# Designing a minibinder against a DUF35 domain protein

The target is a DUF35 domain-containing protein from Pseudomonadota. Its site comprises an exposed strand edge, the loop that follows it and a neighbouring patch of helix and loop.

Target sequence: MSNDQAPKDYRESLIHLEYQYTAGSATTTFLNQVKEGRLVGQACPKCQAVYVPPRGSCPRDGIATTIEVPLTDKGCIESFTVVHIPIPGNPIVPPYVCAMVRLDKANISFLHLIQGVEIDNIRIGMRIQAVWKPKEEWTHSLENIKWFAPIDEPDIDVSTLRFQAS

The starting design is a 65-residue minibinder: RKYTKEEVREIMKRRADRNLKNLPYEIEIFENKKGEPVFAFLYLLDEEGNILRLVHIEVVGSFSF

Computed backbone of the complex, before any changes:
């Protein structure tokens, strides 16, 4: 059951500043698109960094991320974690793999489950694509993506990932 | 199932060999108070030996309760 049906556009807090409003609005916009099966990042107009999920502002430049950037659901594994033991509060049955996923065109990564490949065959730079839940189950949540799974494309060279570490 | 420190190091070396090939790396293993491994980090290094980033984690145990 979702929390409060949908993400709120504005969250009251001890600080309730314009940046909290901006972040809430960006989150709402993003999750509305995810409900429709679309991933839309936001770019900083100054440095052109593309954030997904968007935060409403650019942490590098301190200004609003005003440019919407439609993204595909393909990317690569930037780093990964193999979990062999149960983690309190996480119902996923070990062993399982989570990865920092970098979507194509994005300048940040986010954590998501990896499936569809033997654990010992997972590689940094492996090309992956989202596996979505059935459309009728979609909500305002990235959990609409069940996991990312490998696709038949060449791995990204690990040496180029070293140069992208910022 | 419990992993020994030796088993964890071998797992991490296999991860490094597969994912980093000839690139320099470092493994760090974290233990609970009983000396049992809890997790291990695989770091990619630059040519000067500085940590560039954490590229892999193996989670094999829990902290003591």

The binder's third strand pairs with the target backbone at F80, V82 and H84, while its first helix lies against target residues 120 to 124. All structures and binding effects described here are computed rather than measured. Each variant is compared with the working design, the best so far, and every mutation is in the binder.

## The helix and the strand edge

The first variant is N19→M + V60→S. Binder N19 hydrogen-bonds to the backbone of target I124, and V60 rests against target H84. The pair is predicted to be strongly unfavorable for binding. The model cannot place this variant with confidence. Methionine cannot make the amide's hydrogen bond and serine offers less nonpolar surface, so either could be responsible.

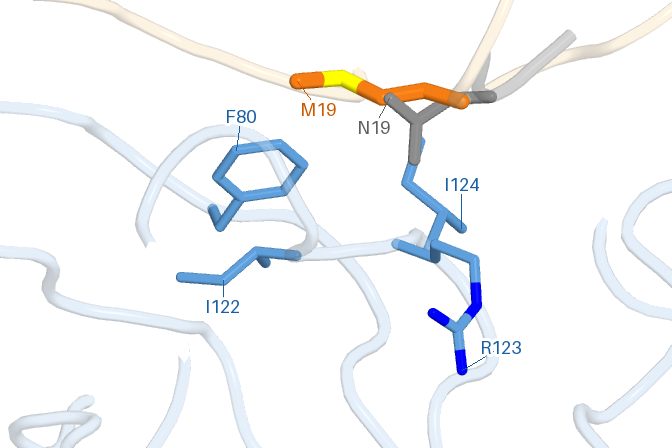
N19→M overlaid on the starting pose near target F80 and I122 to I124, with the old side chain gray, the new one orange and target residues blue. Throughout, dashed lines are the polar contacts of just the one model drawn; a bond that most other predictions lack is treated as absent in the text.

In L23→D + I57→T, the leucine touches target V158, and the isoleucine pairs with the target strand and leans on T81. This variant is predicted to bind more weakly than the working design. T57 keeps the same contacts, but D23 has no steady partner, and contacts with target L161 and R162 disappear. Lost nonpolar packing is a plausible cause.

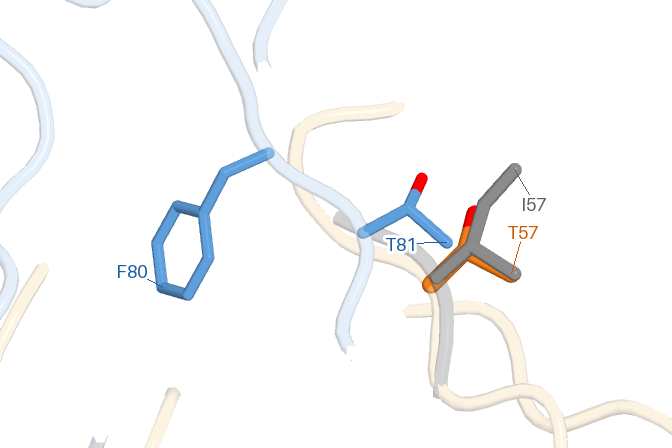
I57→T beside target F80 and T81.

Next comes H56→N + S62→Y. Binder H56 hydrogen-bonds to the backbone of target F80 and touches F80 and V82, while S62 has no lasting contact. Relative to the working design, the pair makes the predicted interaction stronger, and both mutations are carried forward. N56 keeps the hydrogen bond. Y62 lies against target I85 and P86 and bonds to the P86 backbone, while binder N19 gains a bond to the target I122 backbone. The enlarged interface may explain the gain, though neither mutation is tested alone.

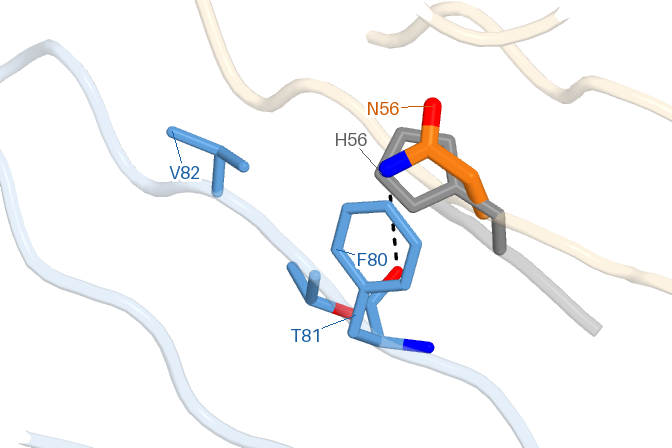
H56→N beside target F80, T81 and V82.

L54→H + E58→V changes a leucine that grazes target S79 and a glutamate that lies on target V82 and hydrogen-bonds to H84. The pair is computed to be highly unfavorable for binding. H54 remains marginal, V58 only brushes its neighbours, and the binder shifts position. Loss of the H84 bond is a likely contributor.

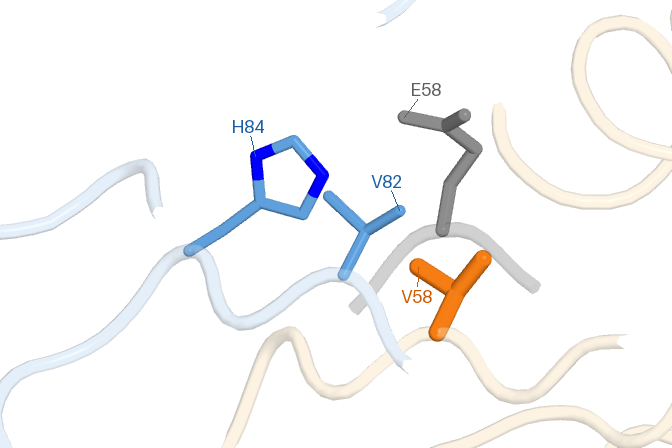
E58→V beside target V82 and H84.

In R15→E + V59→E, the arginine lies on target F80 and forms a salt bridge with D120. The valine pairs with the target strand and touches V83 and I85. Predicted binding is far weaker than for the working design, and no reliable pose emerges. E15 would probably repel target D120, while E59 would put a charge against nonpolar side chains.

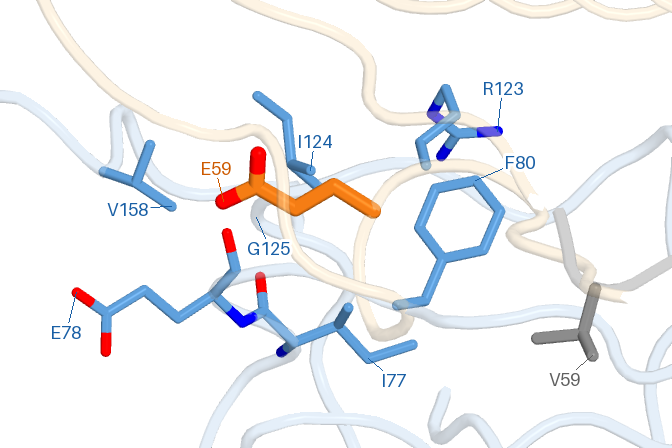
V59→E overlaid on the working design's pose, with target residues including E78, F80, R123 and I124.

## Along the paired strand

N56→H + Y62→P restores the original histidine in place of the asparagine bonded to target F80, and removes the tyrosine lying on target I85 and P86. The modelled interaction becomes weaker. H56 regains target V82, but P62 scarcely reaches I85, and binder N19 loses its bond to target I122. This largely undoes the earlier contact changes, without separating the roles of the two positions.

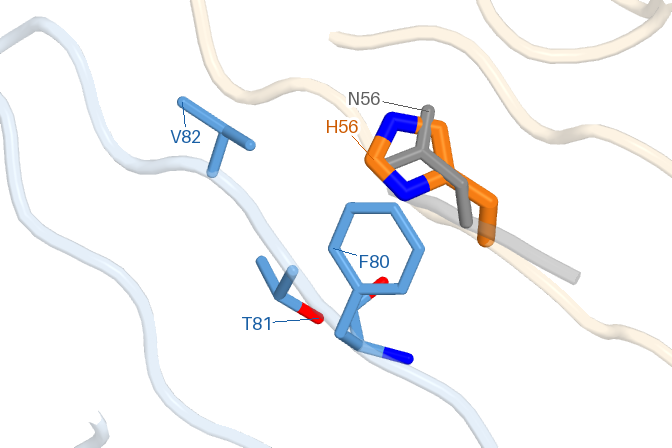
N56→H beside target F80, T81 and V82.

V55→T + N56→L alters two neighbours that both hydrogen-bond to the target F80 backbone, with V55 also touching target I124. The combination is predicted to be very unfavorable. T55 keeps its contacts, but L56 loses its hydrogen bond, the pose moves, and binder R14 loses a salt bridge to target D120. The missing bond, or a hydroxyl beside nonpolar I124, may unsettle the interface.

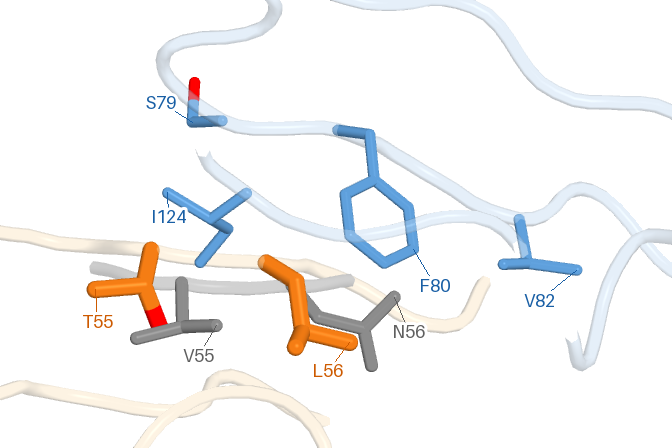
V55→T and N56→L among target S79, F80, V82 and I124.

In R53→P + E58→D, the arginine rests on target V158 and S159, and the glutamate bonds to target H84. The variant is expected to bind far more weakly than the working design, and its placement is uncertain. Proline lacks a backbone NH and may distort the strand. Aspartate keeps the charge but may be too short to reach the histidine.

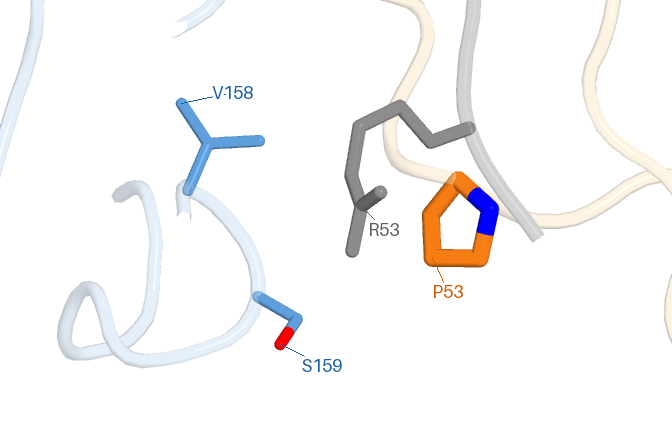
R53→P overlaid on the working design's pose near target V158 and S159.

Y3→N + I57→V replaces a tyrosine touching target H84 and an isoleucine touching target T81. The predicted interaction is neither appreciably stronger nor weaker, so the working design stands. N3 loses contact, while V57 preserves both strand pairing and packing. The tyrosine appears dispensable, and valine, another β-branched residue, seems adequate at 57.

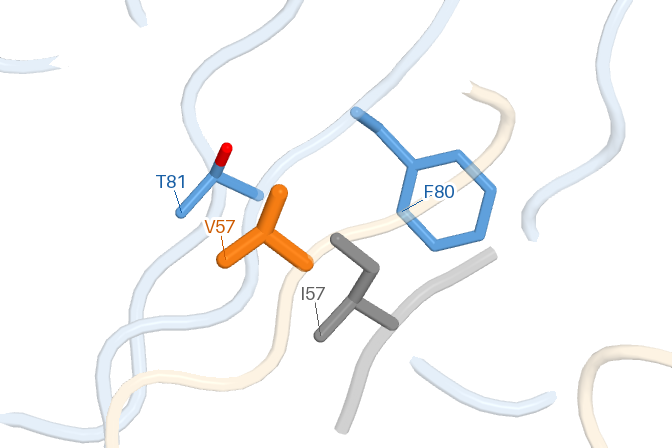
I57→V beside target F80 and T81.

## The helix face and the strand's flanks

R15→Q + N19→S changes the arginine paired with target D120 and the asparagine that now bonds to the backbones of target I122 and I124. The pair is unfavorable for predicted binding. Q15 still touches F80 but forms no salt bridge, and S19 keeps only the I124 bond. Binder R14 also loses target D120, so a thinner polar network probably explains the decline.

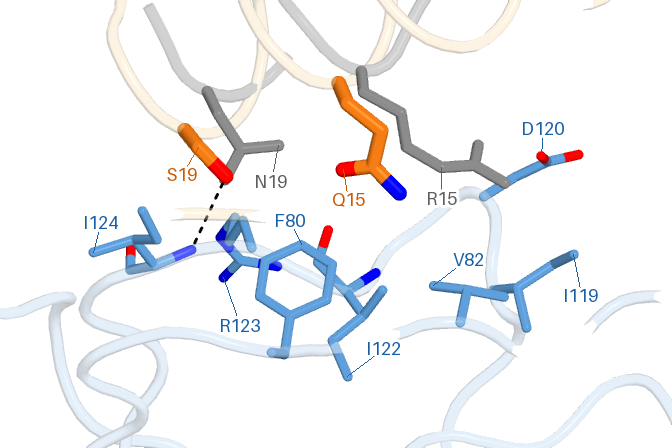
R15→Q and N19→S near target F80, D120 and I122 to I124.

L54→T + E58→V again replaces the leucine near target S79 and the glutamate bonded to target H84. Against the working design, computed binding is much weaker. T54 only skims S79, V58 loses H84, and the shifted binder gives up both salt bridges to target D120. Two different residues at 54 give the same result, which casts suspicion on the shared E58→V.

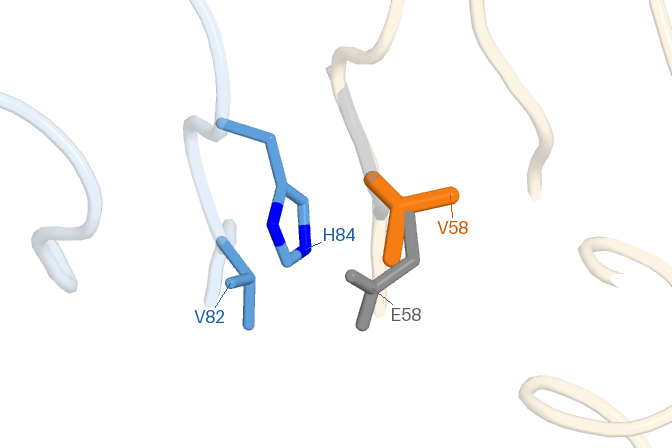
E58→V with target V82 and H84.

R14→S + V59→N removes one arginine paired with target D120 and the valine touching target V83 and I85. The modelled interaction stays about as strong, and the variant is not adopted. S14 makes no steady contact, while N59 keeps the backbone pairing and touches I85. Binder R15 may suffice for target D120, and position 59 apparently accepts a small, uncharged polar residue.

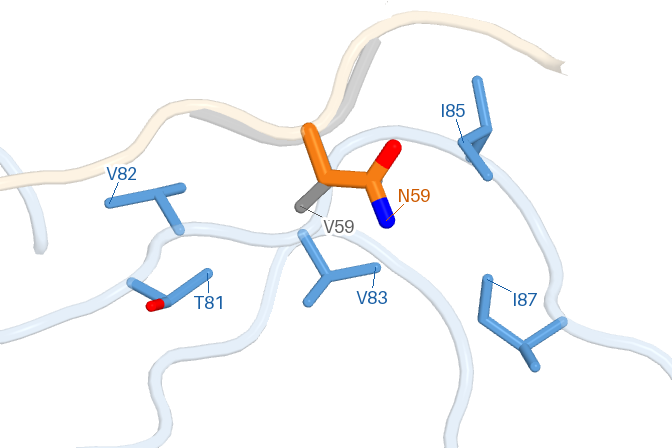
V59→N beside target T81, V82, V83, I85 and I87.

N50→E + L52→V changes a loop residue and a nearby strand residue, neither in steady contact with the target. The pair is predicted to be favorable for binding, and both mutations join the working design. Neither new side chain engages the target, and binder R53 loses its contact with target S159. The contacts do not explain the gain, although valine's preference for strands might help the binder's own fold.

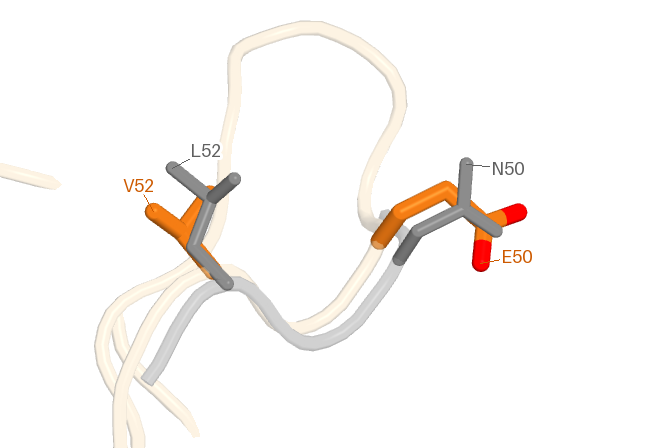
N50→E and L52→V, with no target residue close enough to be drawn.

In I57→L + V59→F, both original residues pair with the target strand, their side chains touching T81 and V83 with I85, respectively. The variant is predicted to bind less tightly than the working design. Pairing persists and F59 additionally reaches target I87, so lost contacts at these positions are not the explanation. Giving up two β-branched residues, or adding bulk, may suit the strand less well.

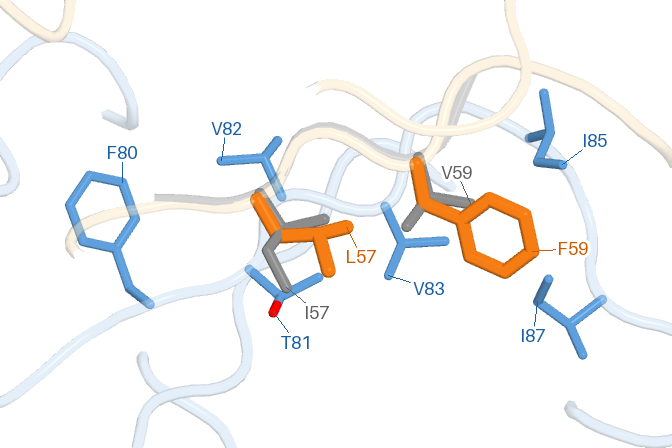
I57→L and V59→F along target F80 to V83, I85 and I87.

## The histidine, the loop and the rim

E58→K + Y62→P replaces the glutamate bonded to target H84 and the tyrosine bonded to the target P86 backbone. The pair makes the predicted interaction far weaker, leaving no dependable pose. Proline at 62 accompanied a smaller decline earlier, so lysine plausibly adds to the damage. It cannot accept a hydrogen bond from histidine as glutamate can.

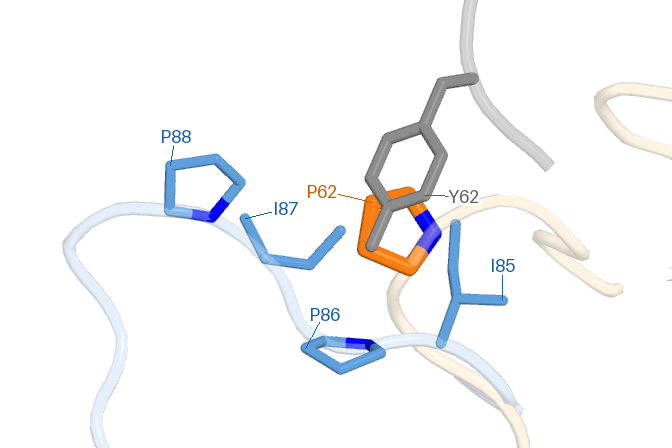
Y62→P overlaid on the working design's pose near target I85 to P88.

I57→V + E58→R alters the isoleucine on target T81 and the glutamate on target V82 and H84. This is computed to be strongly unfavorable, and the model finds no convincing placement. Because I57→V was tolerated in an earlier variant, arginine is the likelier cause. It brings the opposite charge and greater length to the position beside H84.

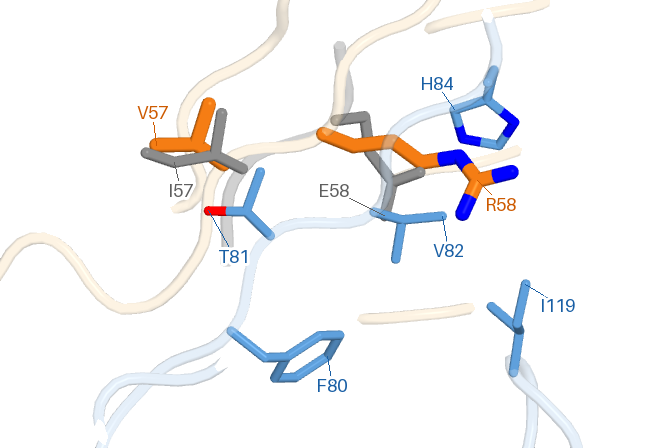
I57→V and E58→R overlaid on the working design's pose near target F80, T81, V82, H84 and I119.

In N56→M + V59→W, the asparagine bonds to the target F80 backbone and the valine touches target V83 and I85. Predicted binding is weaker than for the working design. M56 touches target F80 and I124 but loses the hydrogen bond, while W59 spreads onto target T81 and I87. The added nonpolar contact seems not to repay the lost bond, or the tryptophan may simply fit poorly.

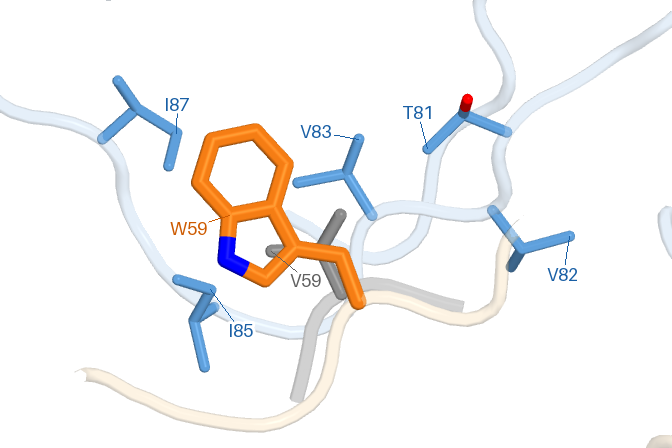
V59→W beside target T81, V82, V83, I85 and I87.

R15→Q + R18→H replaces two helix arginines. R15 pairs with target D120, and R18 bonds to the D120 backbone and N121 while lying against R123. Together the mutations weaken the modelled interaction. Q15 retains only target F80, and H18 makes just glancing contact with D120 and R123. Long, positively charged donors seem better suited to this patch.

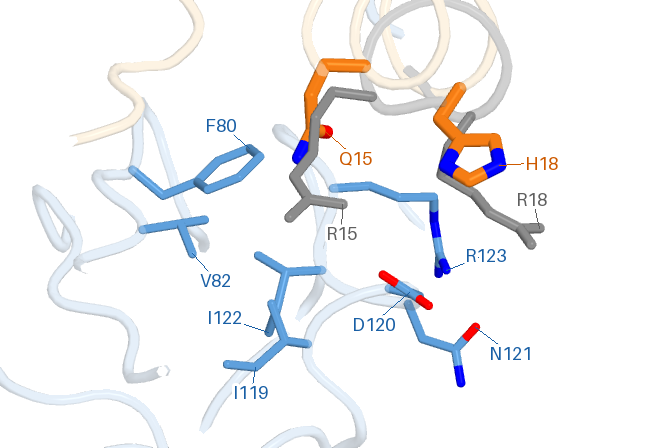
R15→Q and R18→H near target F80 and D120 to R123.

R53→A + Y62→D removes the arginine touching target V158 and the tyrosine on target I85 and P86. The pair is predicted to be unfavorable for binding. A53 has no steady contact, and D62 loses the P86 bond and hardly meets I85. Binder F63 picks up target I87, but this apparently does not compensate for trimming both ends of the interface.

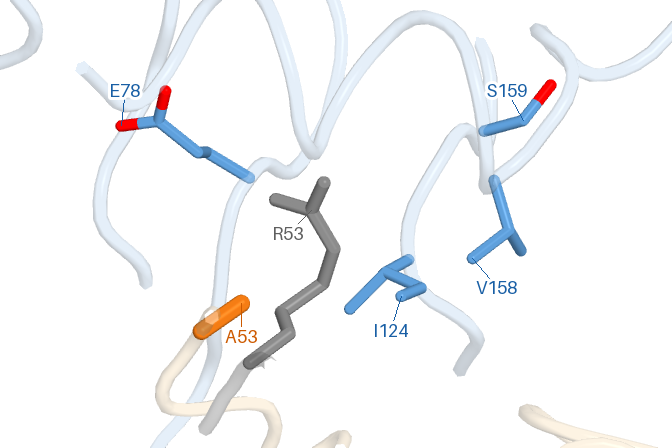
R53→A near target E78, I124, V158 and S159.

## What this target wants

The best design carries N50→E + L52→V + H56→N + S62→Y. It has a confidently modelled interface and is predicted to bind far better than the starting design.

Final sequence: RKYTKEEVREIMKRRADRNLKNLPYEIEIFENKKGEPVFAFLYLLDEEGEIVRLVNIEVVGYFSF

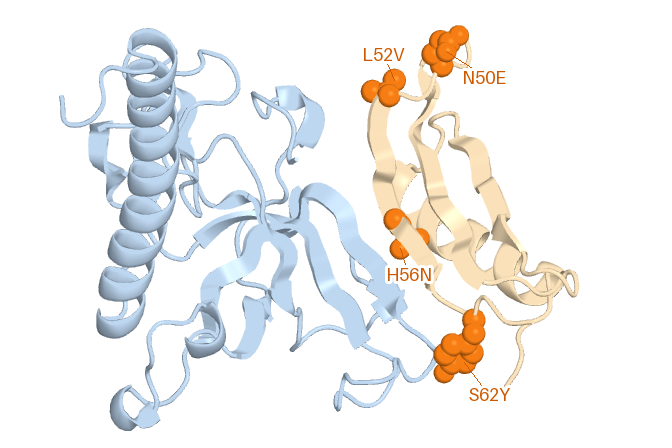
The final complex, with the target pale blue, the binder pale orange and the side chains that differ from the start as orange spheres.

Because mutations come in pairs, preferences at single positions are inferences. The predictions favor a binder strand that pairs with target F80, V82 and H84 through binder positions 55, 57 and 59. Valine at 55 and isoleucine or valine at 57 suit it, as does a compact, uncharged residue at 59. Position 56 favors a side chain that can hydrogen-bond to the target F80 backbone. The clearest preference is glutamate at 58, facing target H84, since every variant replacing it is predicted to bind far more weakly.

On the binder helix, the predictions favor arginines at 15 and 18 for target D120 and N121, and asparagine at 19 for the backbones of target I122 and I124. Binder Y3 and R14 appear less important. At the rim, tyrosine at 62 suits target I85 and P86, and arginine at 53 reaches target V158. The predictions argue against negative charge facing target D120, proline in the binder's pairing strand, large aromatics at 59, and exchanging the interface's hydrogen-bonding side chains for nonpolar ones.